Fitting a minibinder to a helical face of a sigma factor

A binder for this site must cover a stretch of nonpolar side chains while accommodating the glutamines and charged residues around it. Burying hydrocarbon is generally favorable, but stripping water from a polar group is costly unless that group finds a new partner. The site lies on the helices of a sigma-70 family RNA polymerase sigma factor from Megamonas funiformis. All structures and binding outcomes here come from computation, and none has been measured.

The target sequence is: IMNIKQPLLKDIIKKSLKGDINAQKCLIKRFNAKLWKLSYQIDRENAEDIYQDLLLFLFELLLKISLDKFTEGGLINYINTSLNHEMIHIRKRIYTKNKNEISLLDKELIVENQYQKIEESLFLKSIKSYLKKDEWELLIALEVLNISVVKLSEIYNVSVQAIYQKKKRIQHKIKTIYLS

The starting design, a 94-residue minibinder, is: MPKLNREELMDVLRFNLLHFAAFVKKNRSKFTADEIKGFKAAFRAYRKNMRKRDLAGAAEAMVRYLDSLPEEKKNTLVKPHYEMFKALYAQASQ

Predicted complex (target, then binder):
Amino acid sequence: IMNIKQPLLKDIIKKSLKGDINAQKCLIKRFNAKLWKLSYQIDRENAEDIYQDLLLFLFELLLKISLDKFTEGGLINYINTSLNHEMIHIRKRIYTKNKNEISLLDKELIVENQYQKIEESLFLKSIKSYLKKDEWELLIALEVLNISVVKLSEIYNVSVQAIYQKKKRIQHKIKTIYLS
Amino acid sequence: MPKLNREELMDVLRFNLLHFAAFVKKNRSKFTADEIKGFKAAFRAYRKNMRKRDLAGAAEAMVRYLDSLPEEKKNTLVKPHYEMFKALYAQASQ
Repeated sequence: IMNIKQPLLKDIIKKSLKGDINAQKCLIKRFNAKLWKLSYQIDRENAEDIYQDLLLFLFELLLKISLDKFTEGGLINYINTSLNHEMIHIRKRIYTKNKNEISLLDKELIVENQYQKIEESLFLKSIKSYLKKDEWELLIALEVLNISVVKLSEIYNVSVQAIYQKKKRIQHKIKTIYLS
Repeated sequence: MPKLNREELMDVLRFNLLHFAAFVKKNRSKFTADEIKGFKAAFRAYRKNMRKRDLAGAAEAMVRYLDSLPEEKKNTLVKPHYEMFKALYAQASQ
């Protein structure tokens, strides 16, 4: 996504960890929309505390990554996937804590509602108008529902290569939205 | 250090607090039990002040903790973090 004409995400991360304030502002701006979106989807009432937990998770992840072993697109994908997995983990902790009068059926309904809320989030709304209907559906399937490319090729009855090409186009459009 | 508006200062303070928290966790063996207890108290004070949007109070909590460390640790182990929180505190206090 970030290419020769733009600062690489890995370079922004390296500078941020060395105390470069402008790099730190850029790094936070890059992920802030997703962090707040996930925070609201997990627990609206405690969204700020959830946001700080996700930001801590992100930072711990960045300290562990061997940045030089990633392509730019691979790094972005790894971070986003890791954040999605942490959302699920936090959601499970919250539901376990609140299980006194909450049945397992109620937990399933809460998870379903969070997927609907993710679709309605400010982040997703901000990029929805820039994507065609089929591109939007693929983005949701890949990034929110975590359906594999192989399974999507079976669902849509197209080649795996066709799914990868569409994924690349969507990533490029999103990059354009966030690179001013 | 660049001049930061309030929102930028909040974001940068969050980054550097969590960077330091991760540093303490990674280097736990280099801190005494009392120093870890002090950090945990400072972190709680930081979060309380951030919820009130009291950026100066949040930065001060970290500066006070770092001030309390032995001179050797202030001048070596945690020096970059200590200098950063002093700068952030100075700007938050304007």

Each candidate is made from the best design so far, called the reference, and compared with it. Mutations are always in the binder, and target residues are identified as such.

The first candidate is Glu8→Gly/Val12→Phe/Phe15→Tyr/Lys25→Leu, all in helix 1. Glu8 and Lys25 form salt bridges with target Lys25 and Glu60, respectively. Val12 touches target Ile21, and Phe15 sits among target Ser16, Gln24, Leu27, Ile28 and Phe59. The combination is predicted to be severely damaging. No reliable binding arrangement emerges, and although losing both salt bridges may contribute, no single mutation can be blamed.

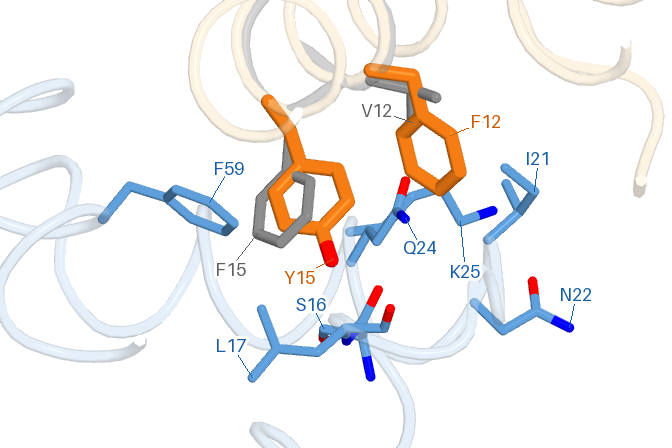
Phe15→Tyr and Val12→Phe are overlaid on the reference pose near target Ile21, Gln24 and Phe59, with old side chains gray, new ones orange and target residues blue. Dashes in these pictures mark polar contacts in a single prediction; the text follows the consensus of the predictions, so the two can differ.

Val12→Asn/Phe15→Leu/Ala22→Ser/Arg51→Thr revisits two of those positions. It also alters Ala22, which rests against target Leu63, and Arg51 of helix 2, which pairs with target Asp49. Heavy damage is predicted, and the binder's placement becomes uncertain. Making two nonpolar contacts polar while removing a charge pair is a plausible cause.

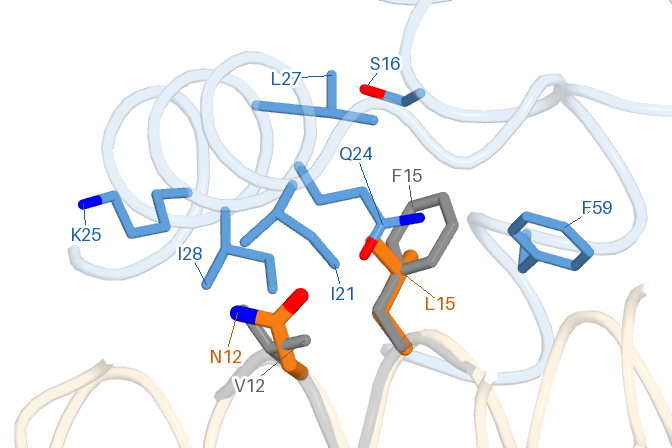
Phe15→Leu and Val12→Asn are superimposed on the reference pose beside target Ile21, Ile28 and Phe59.

In Pro2→Asp/Leu4→Met/Glu8→Arg/Leu18→Glu, the first two positions lie in the N-terminal loop, against target Ile21. Leu4 and Glu8 meet target Lys25, while Leu18 in helix 1 contacts target Leu55 and Leu56. This set is predicted to be strongly damaging. The model offers no dependable pose, but the old one would put a carboxylate beside two leucines and an arginine beside a lysine, both probably unfavorable.

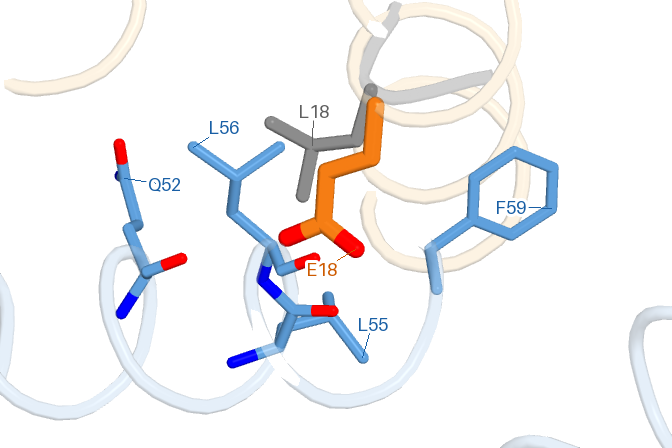
Leu18→Glu is laid onto the reference pose near target Leu55, Leu56 and Phe59.

Leu4→Ile/Phe15→Ile/Leu18→Tyr/Arg51→Glu changes three residues that cover target Ile21, Phe59 and Leu55, among others, plus the partner of target Asp49. The prediction is severe damage, with no trustworthy complex. Glutamate could repel the aspartate, and the reshaped side chains might fit poorly, but these effects cannot be separated.

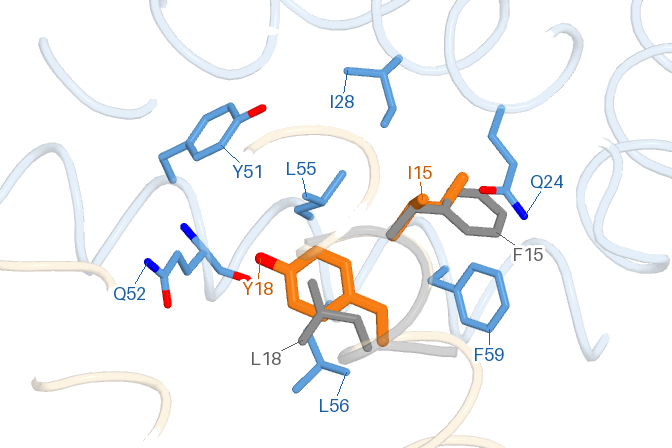
Phe15→Ile and Leu18→Tyr appear on the reference pose with target Ile28, Leu55, Leu56 and Phe59.

The next candidate is Pro2→Ile/Asp11→Val/Ala22→Ile/Arg47→Gln. The first three original residues touch target Ile21, Ile28 and Leu63, respectively, and Arg47 in helix 2 bridges to target Asp53. Together the mutations are predicted to be highly damaging. The new contacts are unresolved, though crowding at position 22 and the missing charge pair are possible causes.

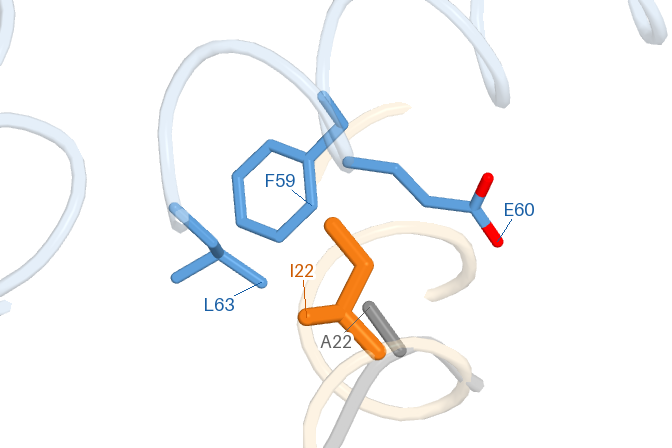
Ala22→Ile is placed on the reference pose beside target Phe59, Glu60 and Leu63.

Phe15→Val, made alone, replaces the ring that reaches from target Ser16 and Leu27 to target Phe59. It is predicted to be very damaging, and the binder cannot be placed with confidence. With the neighboring binder residues as they are, the shorter valine may leave a gap that the helix cannot close.

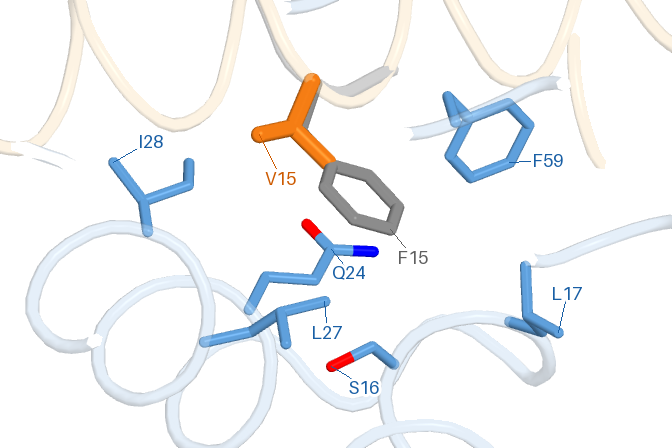
Phe15→Val is overlaid on the reference pose among target Gln24, Leu27, Ile28 and Phe59.

Lys25→Tyr exchanges the partner of target Glu60 for an aromatic residue. The predicted damage is large, and no clear pose remains. Tyrosine cannot form a salt bridge, so the lost charge probably matters, although the bulk of the ring may too.

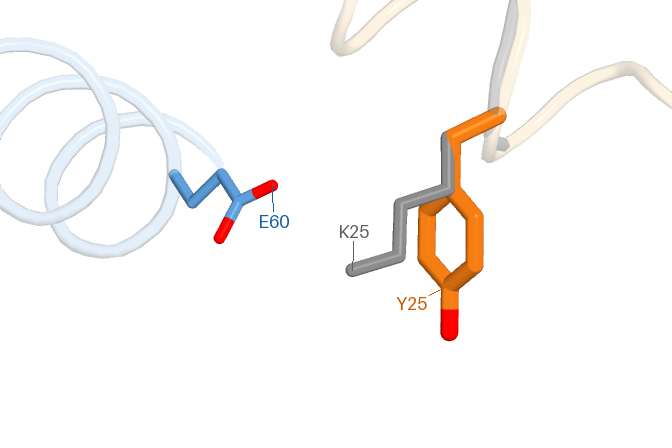
Lys25→Tyr is shown on the reference pose opposite target Glu60.

Met84→His acts in helix 5, where methionine lies against target Gly19 and Ile21. This mutation is predicted to be damaging, though less so than the preceding ones. Its pose is uncertain, but a rigid, polar ring may cover this patch less well than a flexible, nonpolar chain.

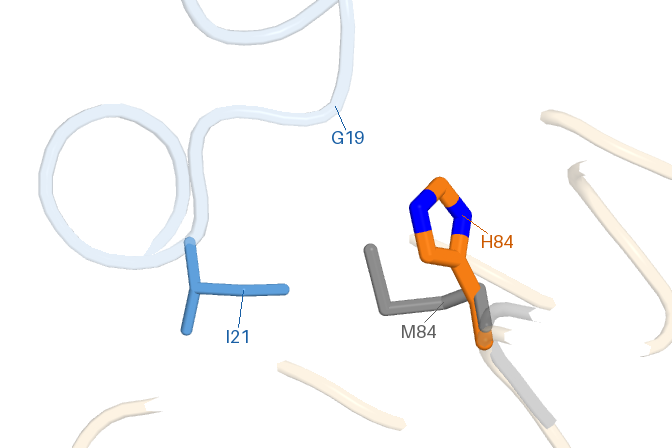
Met84→His is shown with target Gly19 and Ile21.

Asn16→Ser/His19→Arg/Ala22→Thr/Arg47→Asn spans helices 1 and 2. Asn16 hydrogen-bonds to target Gln24, His19 touches target Leu17, and the other two meet target Leu63 and Asp53. The model predicts severe damage and settles on no reliable arrangement. Shortening the side chains at positions 16 and 47 could remove two polar links at once.

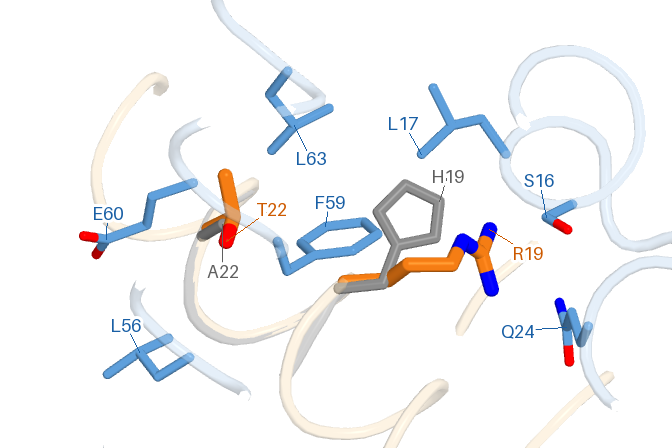
His19→Arg and Ala22→Thr are superimposed on the reference pose near target Leu17, Phe59 and Leu63.

Lys25→Arg returns to the residue paired with target Glu60. The exchange is predicted to be tolerated, with no clear gain, so the starting design remains the reference. Arginine keeps the salt bridge. Set beside the tyrosine result, this suggests that positive charge matters more here than the group that carries it.

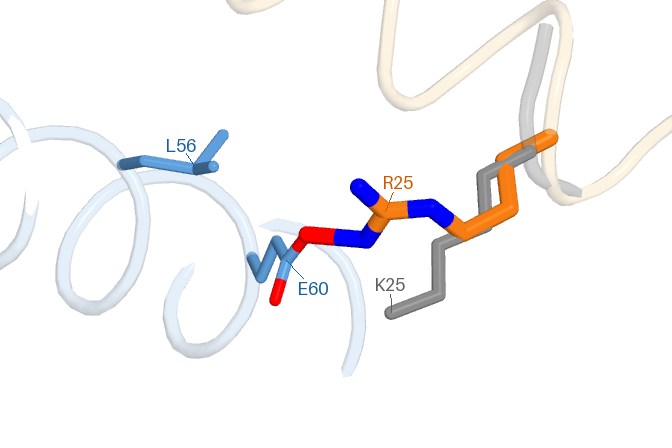
Lys25→Arg is shown beside target Leu56 and Glu60.

Asn16→Met puts a thioether in place of the amide that bonds to target Gln24. On its own it is predicted to be strongly damaging, leaving the binding geometry in doubt. Methionine is longer and cannot reproduce the amide's hydrogen bond, which may leave the glutamine covered but unpartnered.

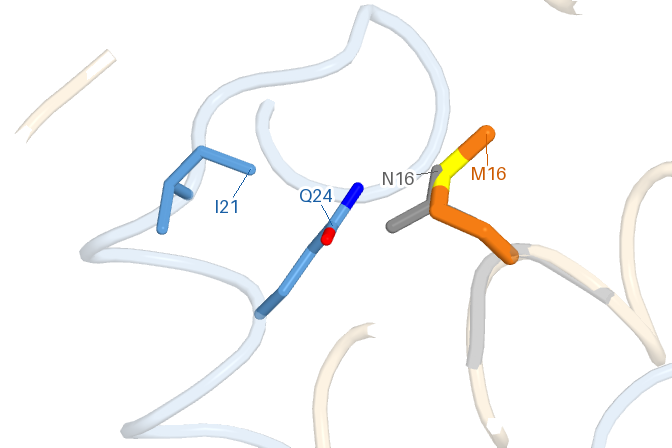
Asn16→Met is laid onto the reference pose near target Ile21 and Gln24.

Arg14→Leu changes a helix 1 residue that lies along target Tyr51 and Leu55. It is predicted to be advantageous, and this candidate becomes the reference. Leu14 contacts target Leu55 and Phe59, and the binder shifts. Met1 now reaches target Ile21, Pro2 target Asn22, and Asp11 target Leu55, while Val12 leaves target Ile21. In this setting, a compact hydrocarbon may let the helix settle better against the nonpolar surface.

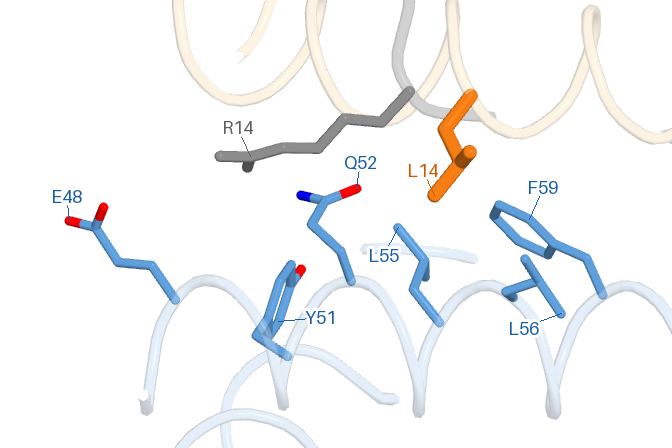
Arg14→Leu is shown with target Tyr51, Leu55 and Phe59.

Phe15→His alters a ring that now touches target Ser16, Gln24 and Phe59. Severe damage is predicted, and no dependable pose results. Histidine is aromatic but polar, and its nitrogens are probably costly to bury next to the target's phenylalanine.

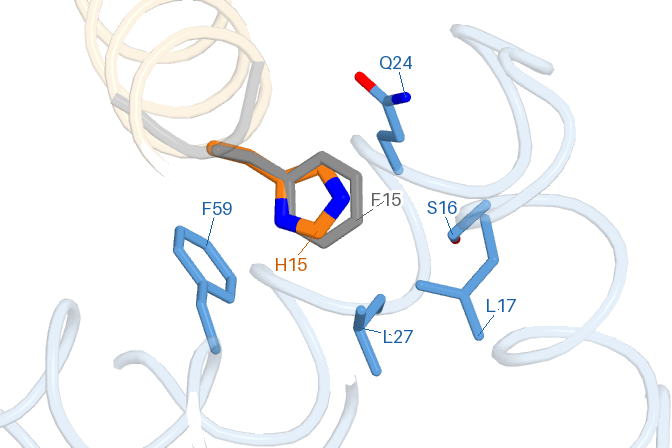
Phe15→His is shown among target Ser16, Gln24 and Phe59.

Phe15→Val replaces the same ring, with the same three contacts, now alongside Leu14. This time it is predicted to be highly advantageous, and it is carried into the reference. Val15 meets target Gln24, Leu55 and Phe59. Met10 gains target Tyr51, Val12 regains target Ile21, and Leu14 trades target Phe59 for Gln52, while His19 loses target Leu17 and Met84 loses target Gly19. The two valine candidates differ only at position 14, so the predicted effect depends on that neighbor. Perhaps the shifted helix lets a small side chain fit closely where it previously left a gap.

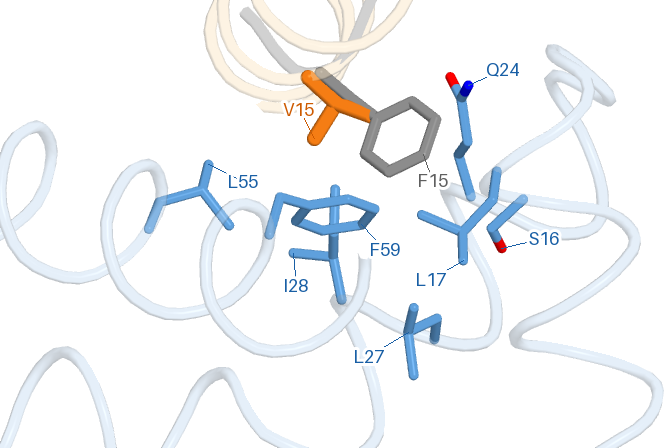
Phe15→Val is shown with target Gln24, Leu55 and Phe59.

In Pro2→Ala/Leu4→Lys/Asp11→Leu/Phe43→Tyr, both loop residues cover target Ile21, and Leu4 also meets target Lys25. Asp11 touches target Ile28, Leu55 and Tyr51, hydrogen-bonding to the tyrosine, whereas Phe43 in helix 2 has no consistent contact. The set is predicted to be severely damaging. Without a reliable pose, the lost hydrogen bond and the meeting of two lysines are only tentative explanations.

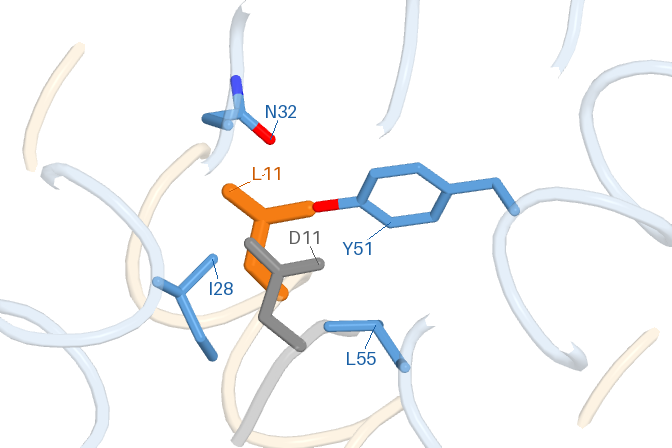
Asp11→Leu is shown near target Ile28, Tyr51 and Leu55.

Val12→Ile/Leu14→Arg/Leu18→Ala/Phe43→Tyr combines the same helix 2 mutation with three in helix 1. Val12 touches target Ile21, Leu14 lies against target Gln52, Leu55 and Leu56, and Leu18 meets target Leu56, Phe59 and Glu60. Predicted to be advantageous, this candidate becomes the reference.

The binder shifts again. Ile12 covers target Ile21 and Gln24, and Ala18 sits against target Leu55 and Phe59. Arg14 extends along target Trp36, Tyr51 and Gln52, with a backbone hydrogen bond to the glutamine, while Tyr43 only grazes the target. Val15, Leu17 and His19 pick up target Ile28, Gln52 and Leu17, respectively. In exchange, Leu4 leaves target Lys25, and target Tyr51 loses its contact with Met10 and its bond to Asp11. Smaller residues at positions 15 and 18 may allow a pose in which arginine can lie along the aromatic rings, although none of the four mutations can be credited individually.

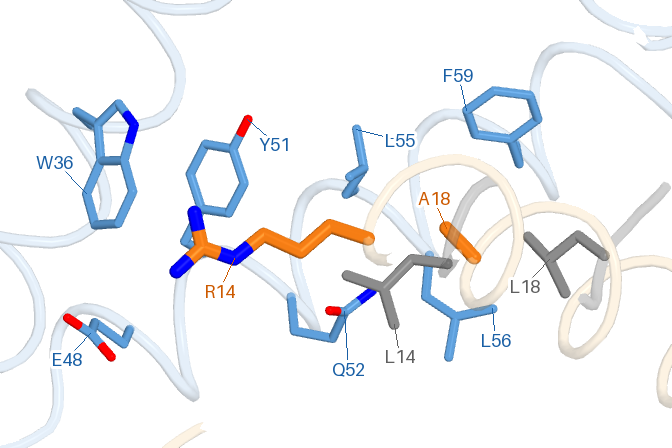
Leu14→Arg and Leu18→Ala are shown with target Trp36, Tyr51, Gln52, Leu55 and Phe59.

His19→Arg replaces a ring that now contacts target Leu17, Phe59 and Leu63. The change is predicted to be tolerated but neutral, and is not kept. Arg19 still touches the first two and hydrogen-bonds to the backbone of target Leu17 and Lys18. Lys26 gains packing against target Leu63, while Asp11 loses target Ile28. These gains and losses may roughly cancel.

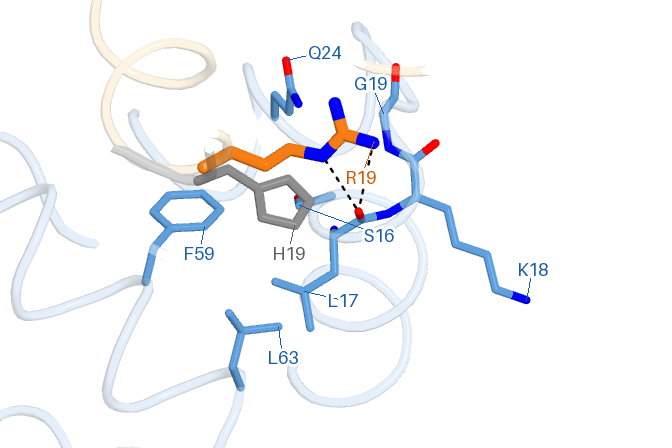
His19→Arg is shown near target Leu17, Lys18, Phe59 and Leu63.

Leu17→His changes a helix 1 residue that rests on target Gln52. The model predicts that it is tolerated, with essentially no change, and the reference stands. His17 only brushes the glutamine, and Arg14 loses both its contact and its hydrogen bond there, while Ala21 leaves target Leu56. Arg47 now touches and bonds to target Gln52, which may compensate.

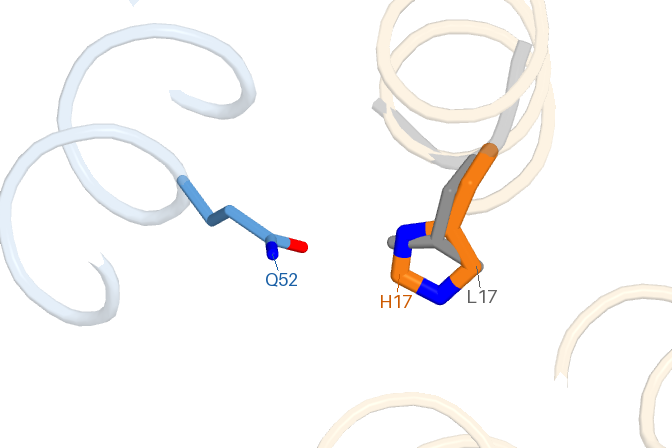
Leu17→His is shown beside target Gln52.

The best design overall is therefore the standing reference, predicted to be much better than the start. Because position 14 has returned to arginine, its net mutations are Val12→Ile/Phe15→Val/Leu18→Ala/Phe43→Tyr.

Its sequence is: MPKLNREELMDILRVNLAHFAAFVKKNRSKFTADEIKGFKAAYRAYRKNMRKRDLAGAAEAMVRYLDSLPEEKKNTLVKPHYEMFKALYAQASQ

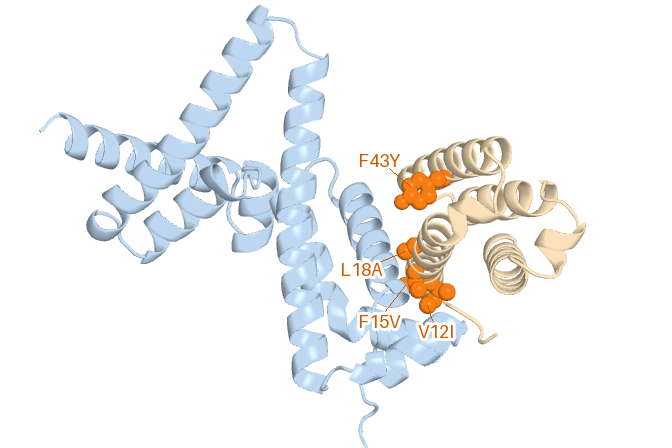
The whole final complex is shown with the target pale blue, the binder pale orange and the side chains that differ from the start as orange spheres.

Against this target, the predictions favor a binder whose first helix carries most of the interface on a closely fitting, largely nonpolar face. Ile12, Val15, Ala18 and Ala22 cover a strip that includes target Ile21, Ile28, Leu55 and Phe59, and the N-terminal loop and Met84 add further cover around target Ile21. Positions 14, 15 and 18 are best chosen together. Valine at 15 is favored beside Leu14 and works with Arg14 in the design containing Ala18, but is strongly disfavored in the starting design.

Around this strip, the predictions favor keeping the amide of Asn16 for target Gln24 and lysine or arginine at position 25 for target Glu60. The best design also pairs Arg47, Arg51 and Arg53 with target Asp53, Asp49 and Glu48, though none of these pairs is tested alone. There is some latitude at position 17, which accepts leucine or histidine, and at 19, which accepts histidine or arginine. The predictions argue against histidine at 15 or 84, methionine at 16 and tyrosine at 25. More tentatively, they also argue against placing a charge on the nonpolar strip or opposite a like charge on the target.